# Tuning a nanobody against a TnsA-like endonuclease subunit

Small side chains and loop backbone give a binder little to grip. That was the problem posed by this site on the TnsA-like heteromeric transposase endonuclease subunit from Frankiaceae, where alanines, glycines and valines lay among a few polar and charged residues. All structures and binding effects described here were predicted by computer, not measured at the bench.

Target sequence: MSRHSTRRLKIRYVEAGGVDRLVLAEEAGSVAFESCRPVRVIPAYHGQRHTPGWYWSATTGGLLAYESFLERQWLTLLDFDAPVTAIATQALELHGTDVAGDWRHVPDIFTRRADGSVLIVDVKNPRRRHDPRVVQQTERTATACDRIGWAYEMVTVPPPQRYANVAWLAGYRRPLRATSRLTASITTQAATQTTVAELAAATGAPELARPVIFHLLWCQQLVCDLDTPLSERTVVRGR

Starting nanobody: EVQLVESGGGVVQPGGSLRLSCVASRITSSPYLAAWYRQTPGNQRDWLATITPNGRAYYADSVKGRFTVSRDNAKNTVYLQMNSLRPEDTALYYCRDISYDYWGQGTLVTVSS

Co-folded model of the target and the binder:
Amino acid sequence: MSRHSTRRLKIRYVEAGGVDRLVLAEEAGSVAFESCRPVRVIPAYHGQRHTPGWYWSATTGGLLAYESFLERQWLTLLDFDAPVTAIATQALELHGTDVAGDWRHVPDIFTRRADGSVLIVDVKNPRRRHDPRVVQQTERTATACDRIGWAYEMVTVPPPQRYANVAWLAGYRRPLRATSRLTASITTQAATQTTVAELAAATGAPELARPVIFHLLWCQQLVCDLDTPLSERTVVRGR
Amino acid sequence: EVQLVESGGGVVQPGGSLRLSCVASRITSSPYLAAWYRQTPGNQRDWLATITPNGRAYYADSVKGRFTVSRDNAKNTVYLQMNSLRPEDTALYYCRDISYDYWGQGTLVTVSS
Repeated sequence: MSRHSTRRLKIRYVEAGGVDRLVLAEEAGSVAFESCRPVRVIPAYHGQRHTPGWYWSATTGGLLAYESFLERQWLTLLDFDAPVTAIATQALELHGTDVAGDWRHVPDIFTRRADGSVLIVDVKNPRRRHDPRVVQQTERTATACDRIGWAYEMVTVPPPQRYANVAWLAGYRRPLRATSRLTASITTQAATQTTVAELAAATGAPELARPVIFHLLWCQQLVCDLDTPLSERTVVRGR
Repeated sequence: EVQLVESGGGVVQPGGSLRLSCVASRITSSPYLAAWYRQTPGNQRDWLATITPNGRAYYADSVKGRFTVSRDNAKNTVYLQMNSLRPEDTALYYCRDISYDYWGQGTLVTVSS
């Protein structure tokens, strides 16, 4: 009996309607993991009133559960990431077997990209990234994802300046009402490279324009340098 | 299970416009993550555009500014408006439910004088 015949990879997931499923990894392409419920029950959070548990995603139009501030940071960055079209947290459980035995792992974040490809992201405390158990889990997960045809990344701390800017823009990620004239004005004015302050002033309604400018930066209809601090002097242009 | 049916393909002169439709059968009230692809003989299907259930649109660089994807969730229909068409846009056009990997049968677009 060859070792290949005993190394079946399976995926457990919970459908939106609550039905628990277990399928072979070869069937992954026909499952909408982004619409699945988290596979883990969130523990008795009623007594943990200070733990942030939910992130509203502009990409999905709904709430995503998270278990740490570091996870929330990466959810924010993925929600901003232009090619990401769907995000789900704890959407599936991998069931694998290797020479060290049977293993199971729930990746932190599932993402679907606009071209249909999948990126799986695990978020680890940077102090734990070299722990032998973390290394083994990362290697098992990377191997499983490669077999399925999914990209995989283990991440720790995001770039701080970029995260700070994207987190600021995330405050404007919800669509604004009744802004079509301001949007058109801002888009036209931004055809020429200009600053946030100049763009806001050119509309004649700068206090109303600023939220629209930041929303358009979140949507990436406007672009700017996210590696330096955002300010009124930040240069923006149309995408 | 979902069946996707494309329509609206045809013959058009360069510079012209077409609007493709993709109707999903057996769709519940939940909209899906919809995409448009095209394929020429002997080549892989090229991704063109994606629209999320809540209406956010994404485009490949090759069609940005000329093509617009939209949806009417009440009719379970996704559209691809194609403007400023070029002979290079001649292809079989498919819609796809990305999440479940369902594909339509395709609709042919021919751009020629």

Residues are numbered sequentially along each chain, without an antibody numbering scheme. Initially, the binder's CDR1 and CDR2 met target Thr85, CDR3 reached target Ala32, Glu34 and Arg112, and framework Tyr37 and Trp47 hydrogen-bonded to the backbone of target Asp115 and Ala114, respectively. Each variant was compared with the working design, the best one so far.

1. T50S and Y58F, both in CDR2, outperformed the starting nanobody in silico. Ser50 kept threonine's hydrogen bond to the target's Ala114 backbone but lost its packing there. Phe58 still lay against target Thr85 and Ala114, though without a hydroxyl it could not bond to Val84. Binder Arg56 gained a hydrogen bond to the target's Ala82 backbone, which may have outweighed these losses. Both mutations entered the working design.

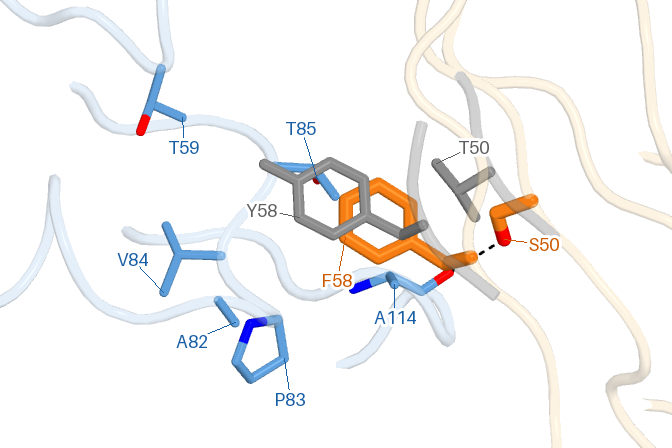
Y58F and T50S near target Ala82, Val84, Thr85 and Ala114, with old side chains gray, new ones orange and target residues blue. Dashes in these pictures mark polar contacts in a single prediction; the text counts only contacts that most of the models share.

2. S50T with S99T underperformed badly in silico, yielding no reliable complex. In CDR3, Ser99 had hydrogen-bonded to target Glu34 and paired backbones with Ala32. Since the starting nanobody had accommodated Thr50, the likelier problem was an extra methyl group crowding position 99.

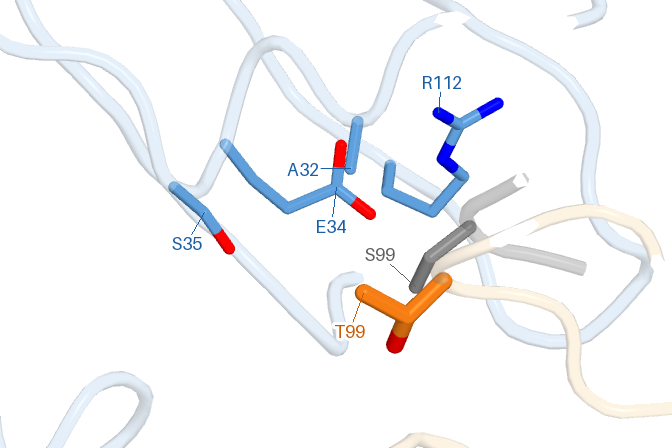
S99T beside target Ala32, Glu34 and Arg112.

3. Combining R56G and Y100R gave a variant that heavily underperformed in silico and could not be placed with confidence. Glycine removed the CDR2 side chain that bonded to target Ala82, while arginine replaced the CDR3 ring resting on target Ala32 with a flexible, charged group. Either could have been responsible.

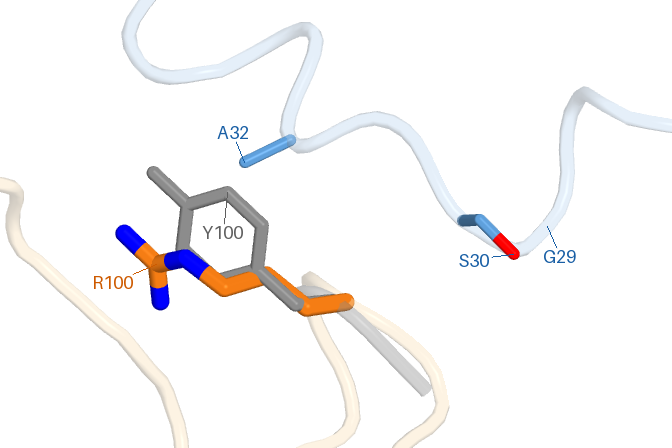
Y100R laid onto the earlier pose, near target Gly29, Ser30 and Ala32.

4. T52N and Y100N underperformed in silico. In CDR2, Thr52 had sat against target Thr85, but Asn52 only grazed it and Thr59. Asn100 likewise just brushed target Ser30 and Ala32, and binder Arg56 lost its bond to Ala82. The polar amides probably covered these surfaces less well.

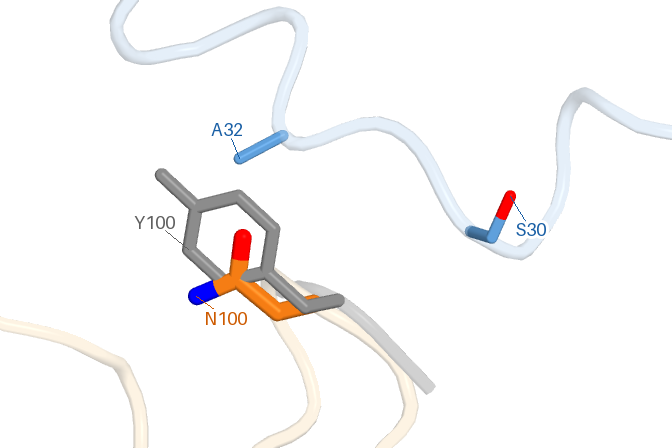
Y100N beside target Ser30 and Ala32.

5. The CDR3 pair I98V and Y100F also underperformed in silico. Val98 still met target Arg112 and Gly116, and Phe100 still met Ala32. With the same partners retained, the contacts did not explain the decline.

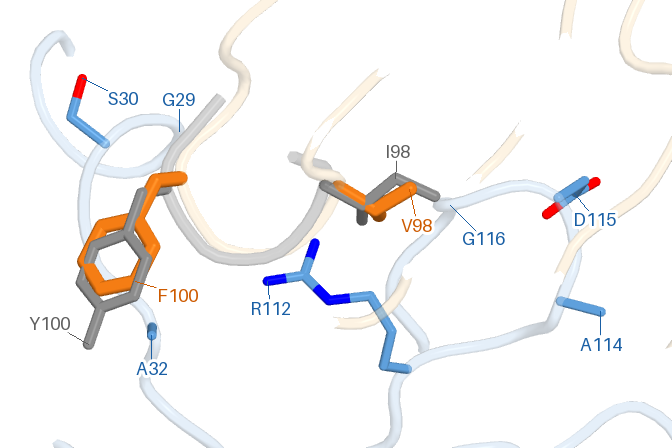
I98V and Y100F among target Ala32, Arg112 and Gly116.

6. With Y100V and D101P, the design underperformed by a wide margin in silico, and no dependable binding arrangement emerged. Valine removed the ring at target Ala32. Asp101 had only skimmed target Gly29 and Ser30, but proline restricts the backbone and lacks an amide hydrogen, so it may have distorted CDR3.

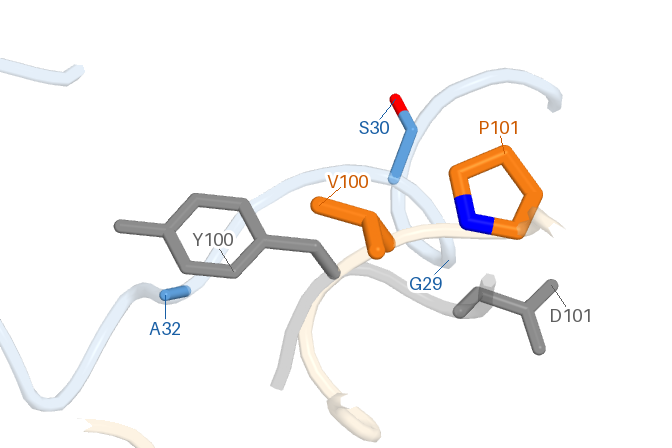
Y100V and D101P near target Gly29, Ser30 and Ala32.

7. I98F with S99T severely underperformed in silico, leaving the binder's placement uncertain. Ile98 had fitted against target Arg112 and Gly116, where a phenyl ring may have been too bulky. Thr99 could also have disturbed the bond to target Glu34, as suspected in variant 2.

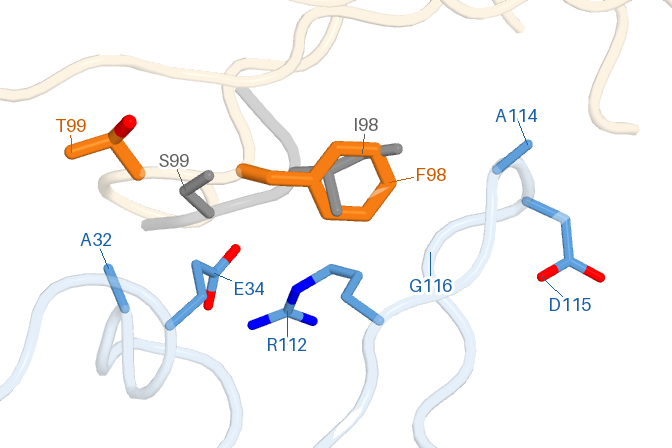
S99T and I98F laid onto the earlier pose, near target Ala32, Glu34, Arg112 and Gly116.

8. F58V and D101L outperformed the working design in silico, and both were carried forward. The smaller Val58 left target Thr85 but stayed against Ala114. Where aspartate had made only glancing contact, Leu101 settled against target Gly29 and formed a backbone-to-backbone hydrogen bond with it. Glycine leaves room for a close approach, which plausibly suited an uncharged neighbor. The interface also shifted elsewhere: binder Ser50 gained packing with target Ala114, Arg56 bonded to the Val84 backbone, and Ser99 traded its backbone bond with Ala32 for one with Arg112. Binder Leu33 lost touch with Arg112. Neither mutation could be credited alone.

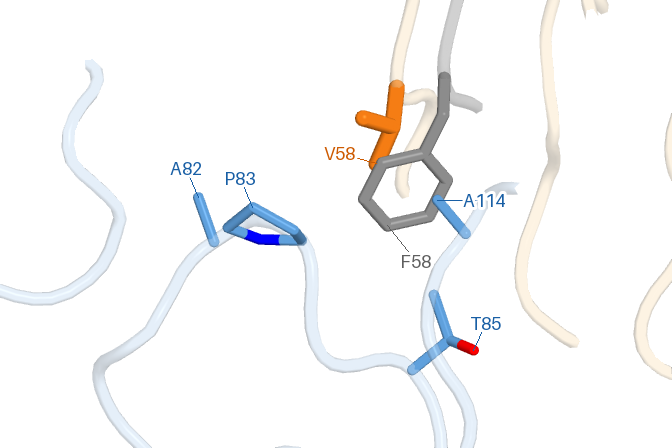
F58V near target Ala82, Thr85 and Ala114.

9. Next came S50T and N54M, which outperformed the working design in silico and joined it. Like the serine before it, the restored Thr50 touched target Ala114 and bonded to its backbone. Neither asparagine nor methionine at CDR2 position 54 held a lasting target contact, so the interface offered no clear reason for the gain.

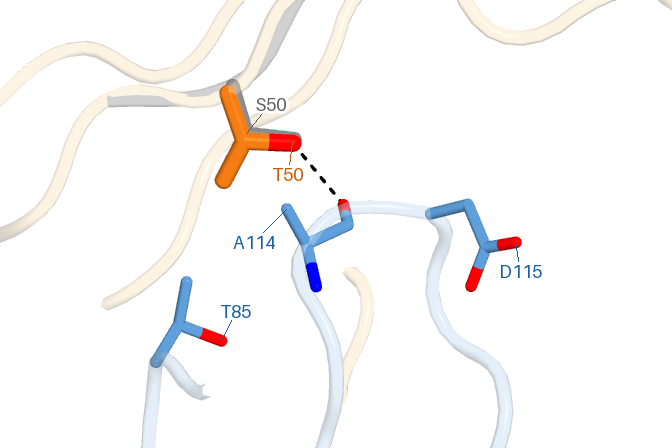
S50T beside target Thr85, Ala114 and Asp115.

10. L33M and T50N underperformed sharply in silico, with no credible complex. In CDR1, Leu33 had leaned on target Thr85, and methionine offered a longer, more flexible chain. Asparagine's amide may have been unable to reproduce the bond that a short hydroxyl side chain made to target Ala114.

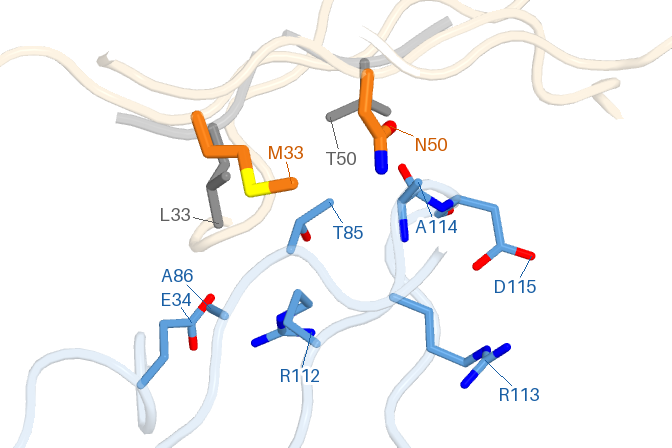
L33M and T50N laid onto the earlier pose, near target Thr85 and Ala114.

11. S99A on its own underperformed in silico. Ala99 preserved the contact with target Ala32 and the backbone bond to Arg112, but had no hydroxyl for Glu34. Binder Ile98 also slipped away from target Ala114. A hydroxyl is a good donor to a carboxylate, so the missing Glu34 bond was the likeliest cost.

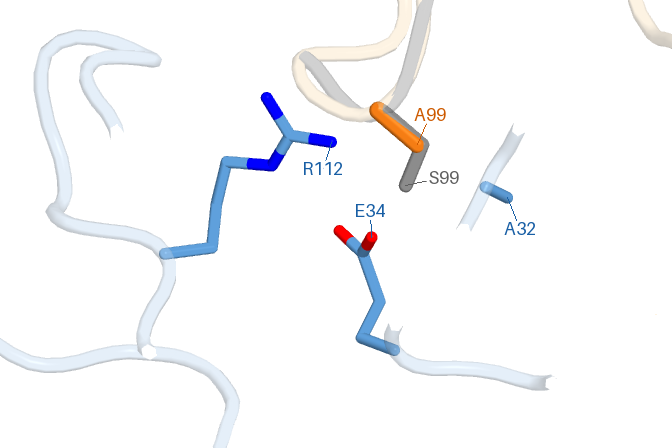
S99A beside target Ala32, Glu34 and Arg112.

12. The variant carrying T50R and R56M greatly underperformed in silico and found no convincing position on the target. Arginine was probably too large for threonine's place against target Ala114. Methionine, meanwhile, could not replace Arg56's hydrogen bonds to the target backbone at Ala82 and Val84.

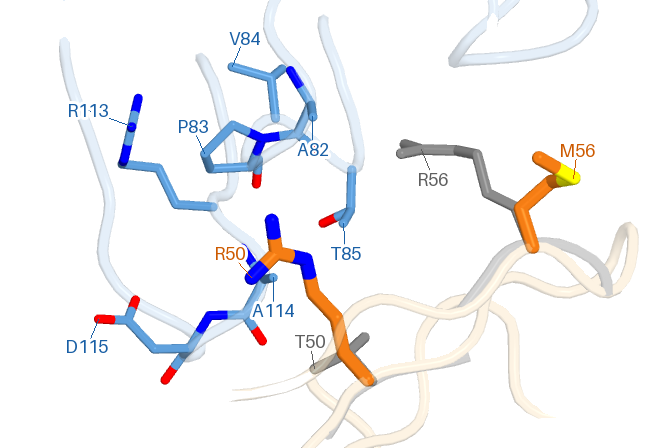
T50R and R56M laid onto the earlier pose, near target Ala82, Val84 and Ala114.

13. R56S alone underperformed drastically in silico, again without a trustworthy complex. Arginine's long side chain can carry several hydrogen-bond donors out to backbone carbonyls, and serine was presumably too short to reach target Ala82 and Val84. Losing this arginine may also have been enough to explain variants 3 and 12.

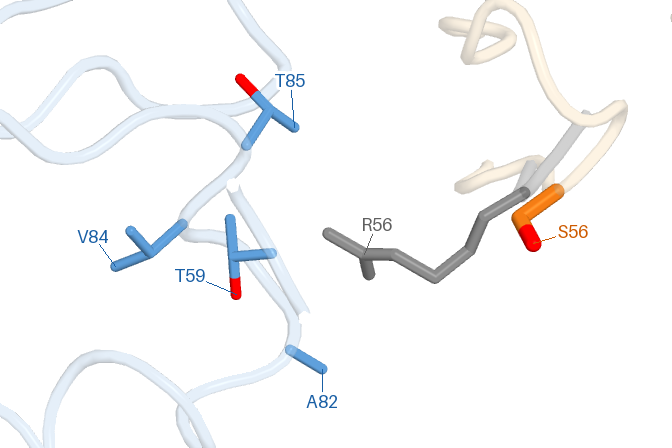
R56S near target Ala82, Val84 and Thr85.

14. L33Q outperformed the working design in silico and was retained. Leucine had offered target Thr85 only nonpolar contact. Gln33 kept that contact and added hydrogen bonds to both the threonine's side chain and its backbone. Satisfying those polar groups probably drove the gain, which came even though binder Ile98 lost contact with target Ala114.

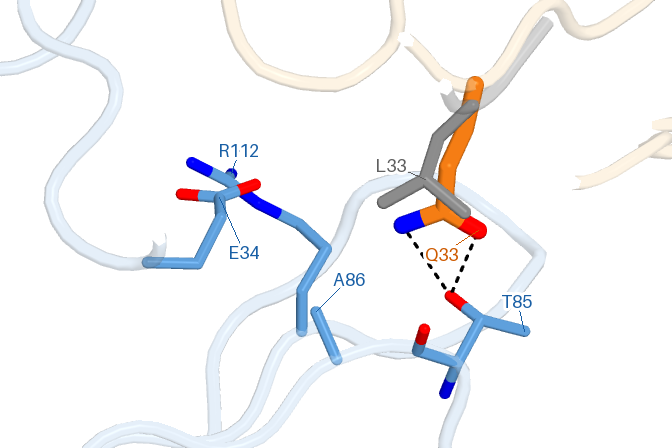
L33Q near target Glu34, Thr85 and Arg112.

15. Together, I98L and Y100R fell far short, underperforming in silico. Leu98 still touched target Gly116 but lost isoleucine's packing and backbone bond with Arg112. Tyr100 had covered target Ser30, Val31 and Ala32, whereas Arg100 found no stable partner. Binder Ser99 lost its hold on Ala32, Glu34 and Arg112. Although Leu101 picked up target Ser30 and Val31, much of CDR3 appeared to have come loose.

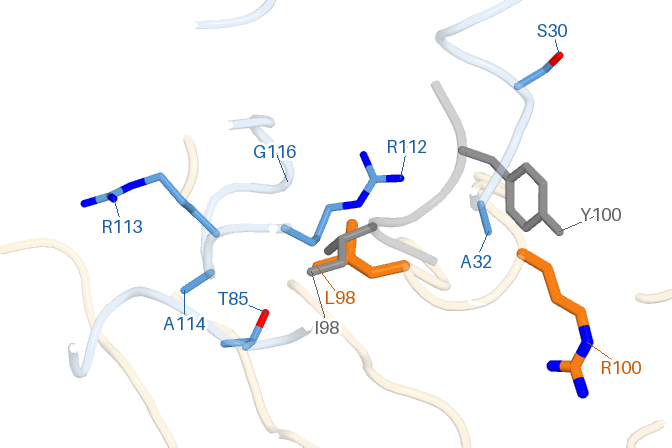
I98L and Y100R among target Ser30, Ala32, Arg112 and Gly116.

16. I98V with S99N strongly underperformed in silico, and the complex could not be modelled reliably. Valine shortened the side chain against target Arg112 and Gly116, while asparagine put a larger amide where serine had bonded to Glu34. Variant 5 had stayed docked with Val98, which pointed tentatively to Asn99.

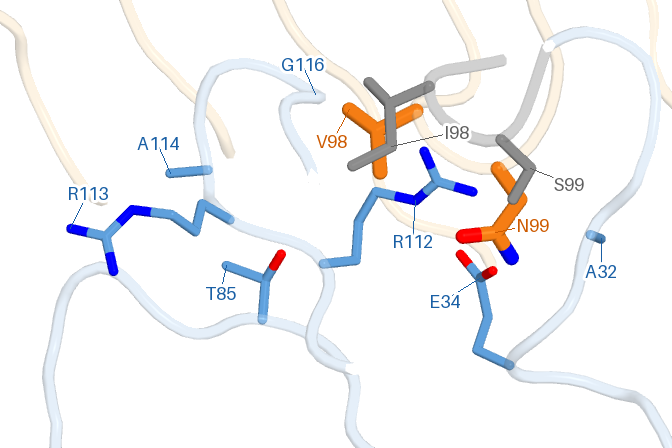
S99N and I98V near target Ala32, Glu34, Arg112 and Gly116.

The best design overall was variant 14. It differed from the starting nanobody by L33Q, N54M, Y58V and D101L, far outperformed it in silico, and had a confidently predicted interface.

Final nanobody: EVQLVESGGGVVQPGGSLRLSCVASRITSSPYQAAWYRQTPGNQRDWLATITPMGRAVYADSVKGRFTVSRDNAKNTVYLQMNSLRPEDTALYYCRDISYLYWGQGTLVTVSS

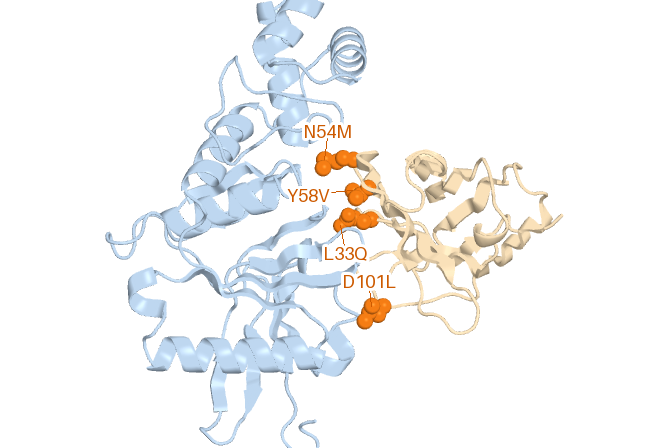
The whole final complex, with the target pale blue, the binder pale orange and side chains that differ from the start as orange spheres.

For this target, the predictions favored a binder that hydrogen-bonded to exposed backbone and fitted closely around small side chains. The clearest preferences were Arg56 reaching target Ala82 and Val84, Gln33 pairing with Thr85, and the small hydroxyl of Ser99 meeting Glu34. Around target Ala114 and Asp115, they favored threonine or serine at binder position 50 and a compact Val58, beside the unchanged Tyr37 and Trp47.

Support for the other positions came only from paired mutations: Thr52 against target Thr85, branched Ile98 against Arg112 and Gly116, the Tyr100 ring over Ser30 to Ala32, and nonpolar Leu101 at Gly29. The predictions argued against giving up Arg56 or the Ser99 hydroxyl and, less directly, against enlarging positions 50 and 99, replacing Ile98 or Tyr100, or putting proline at 101.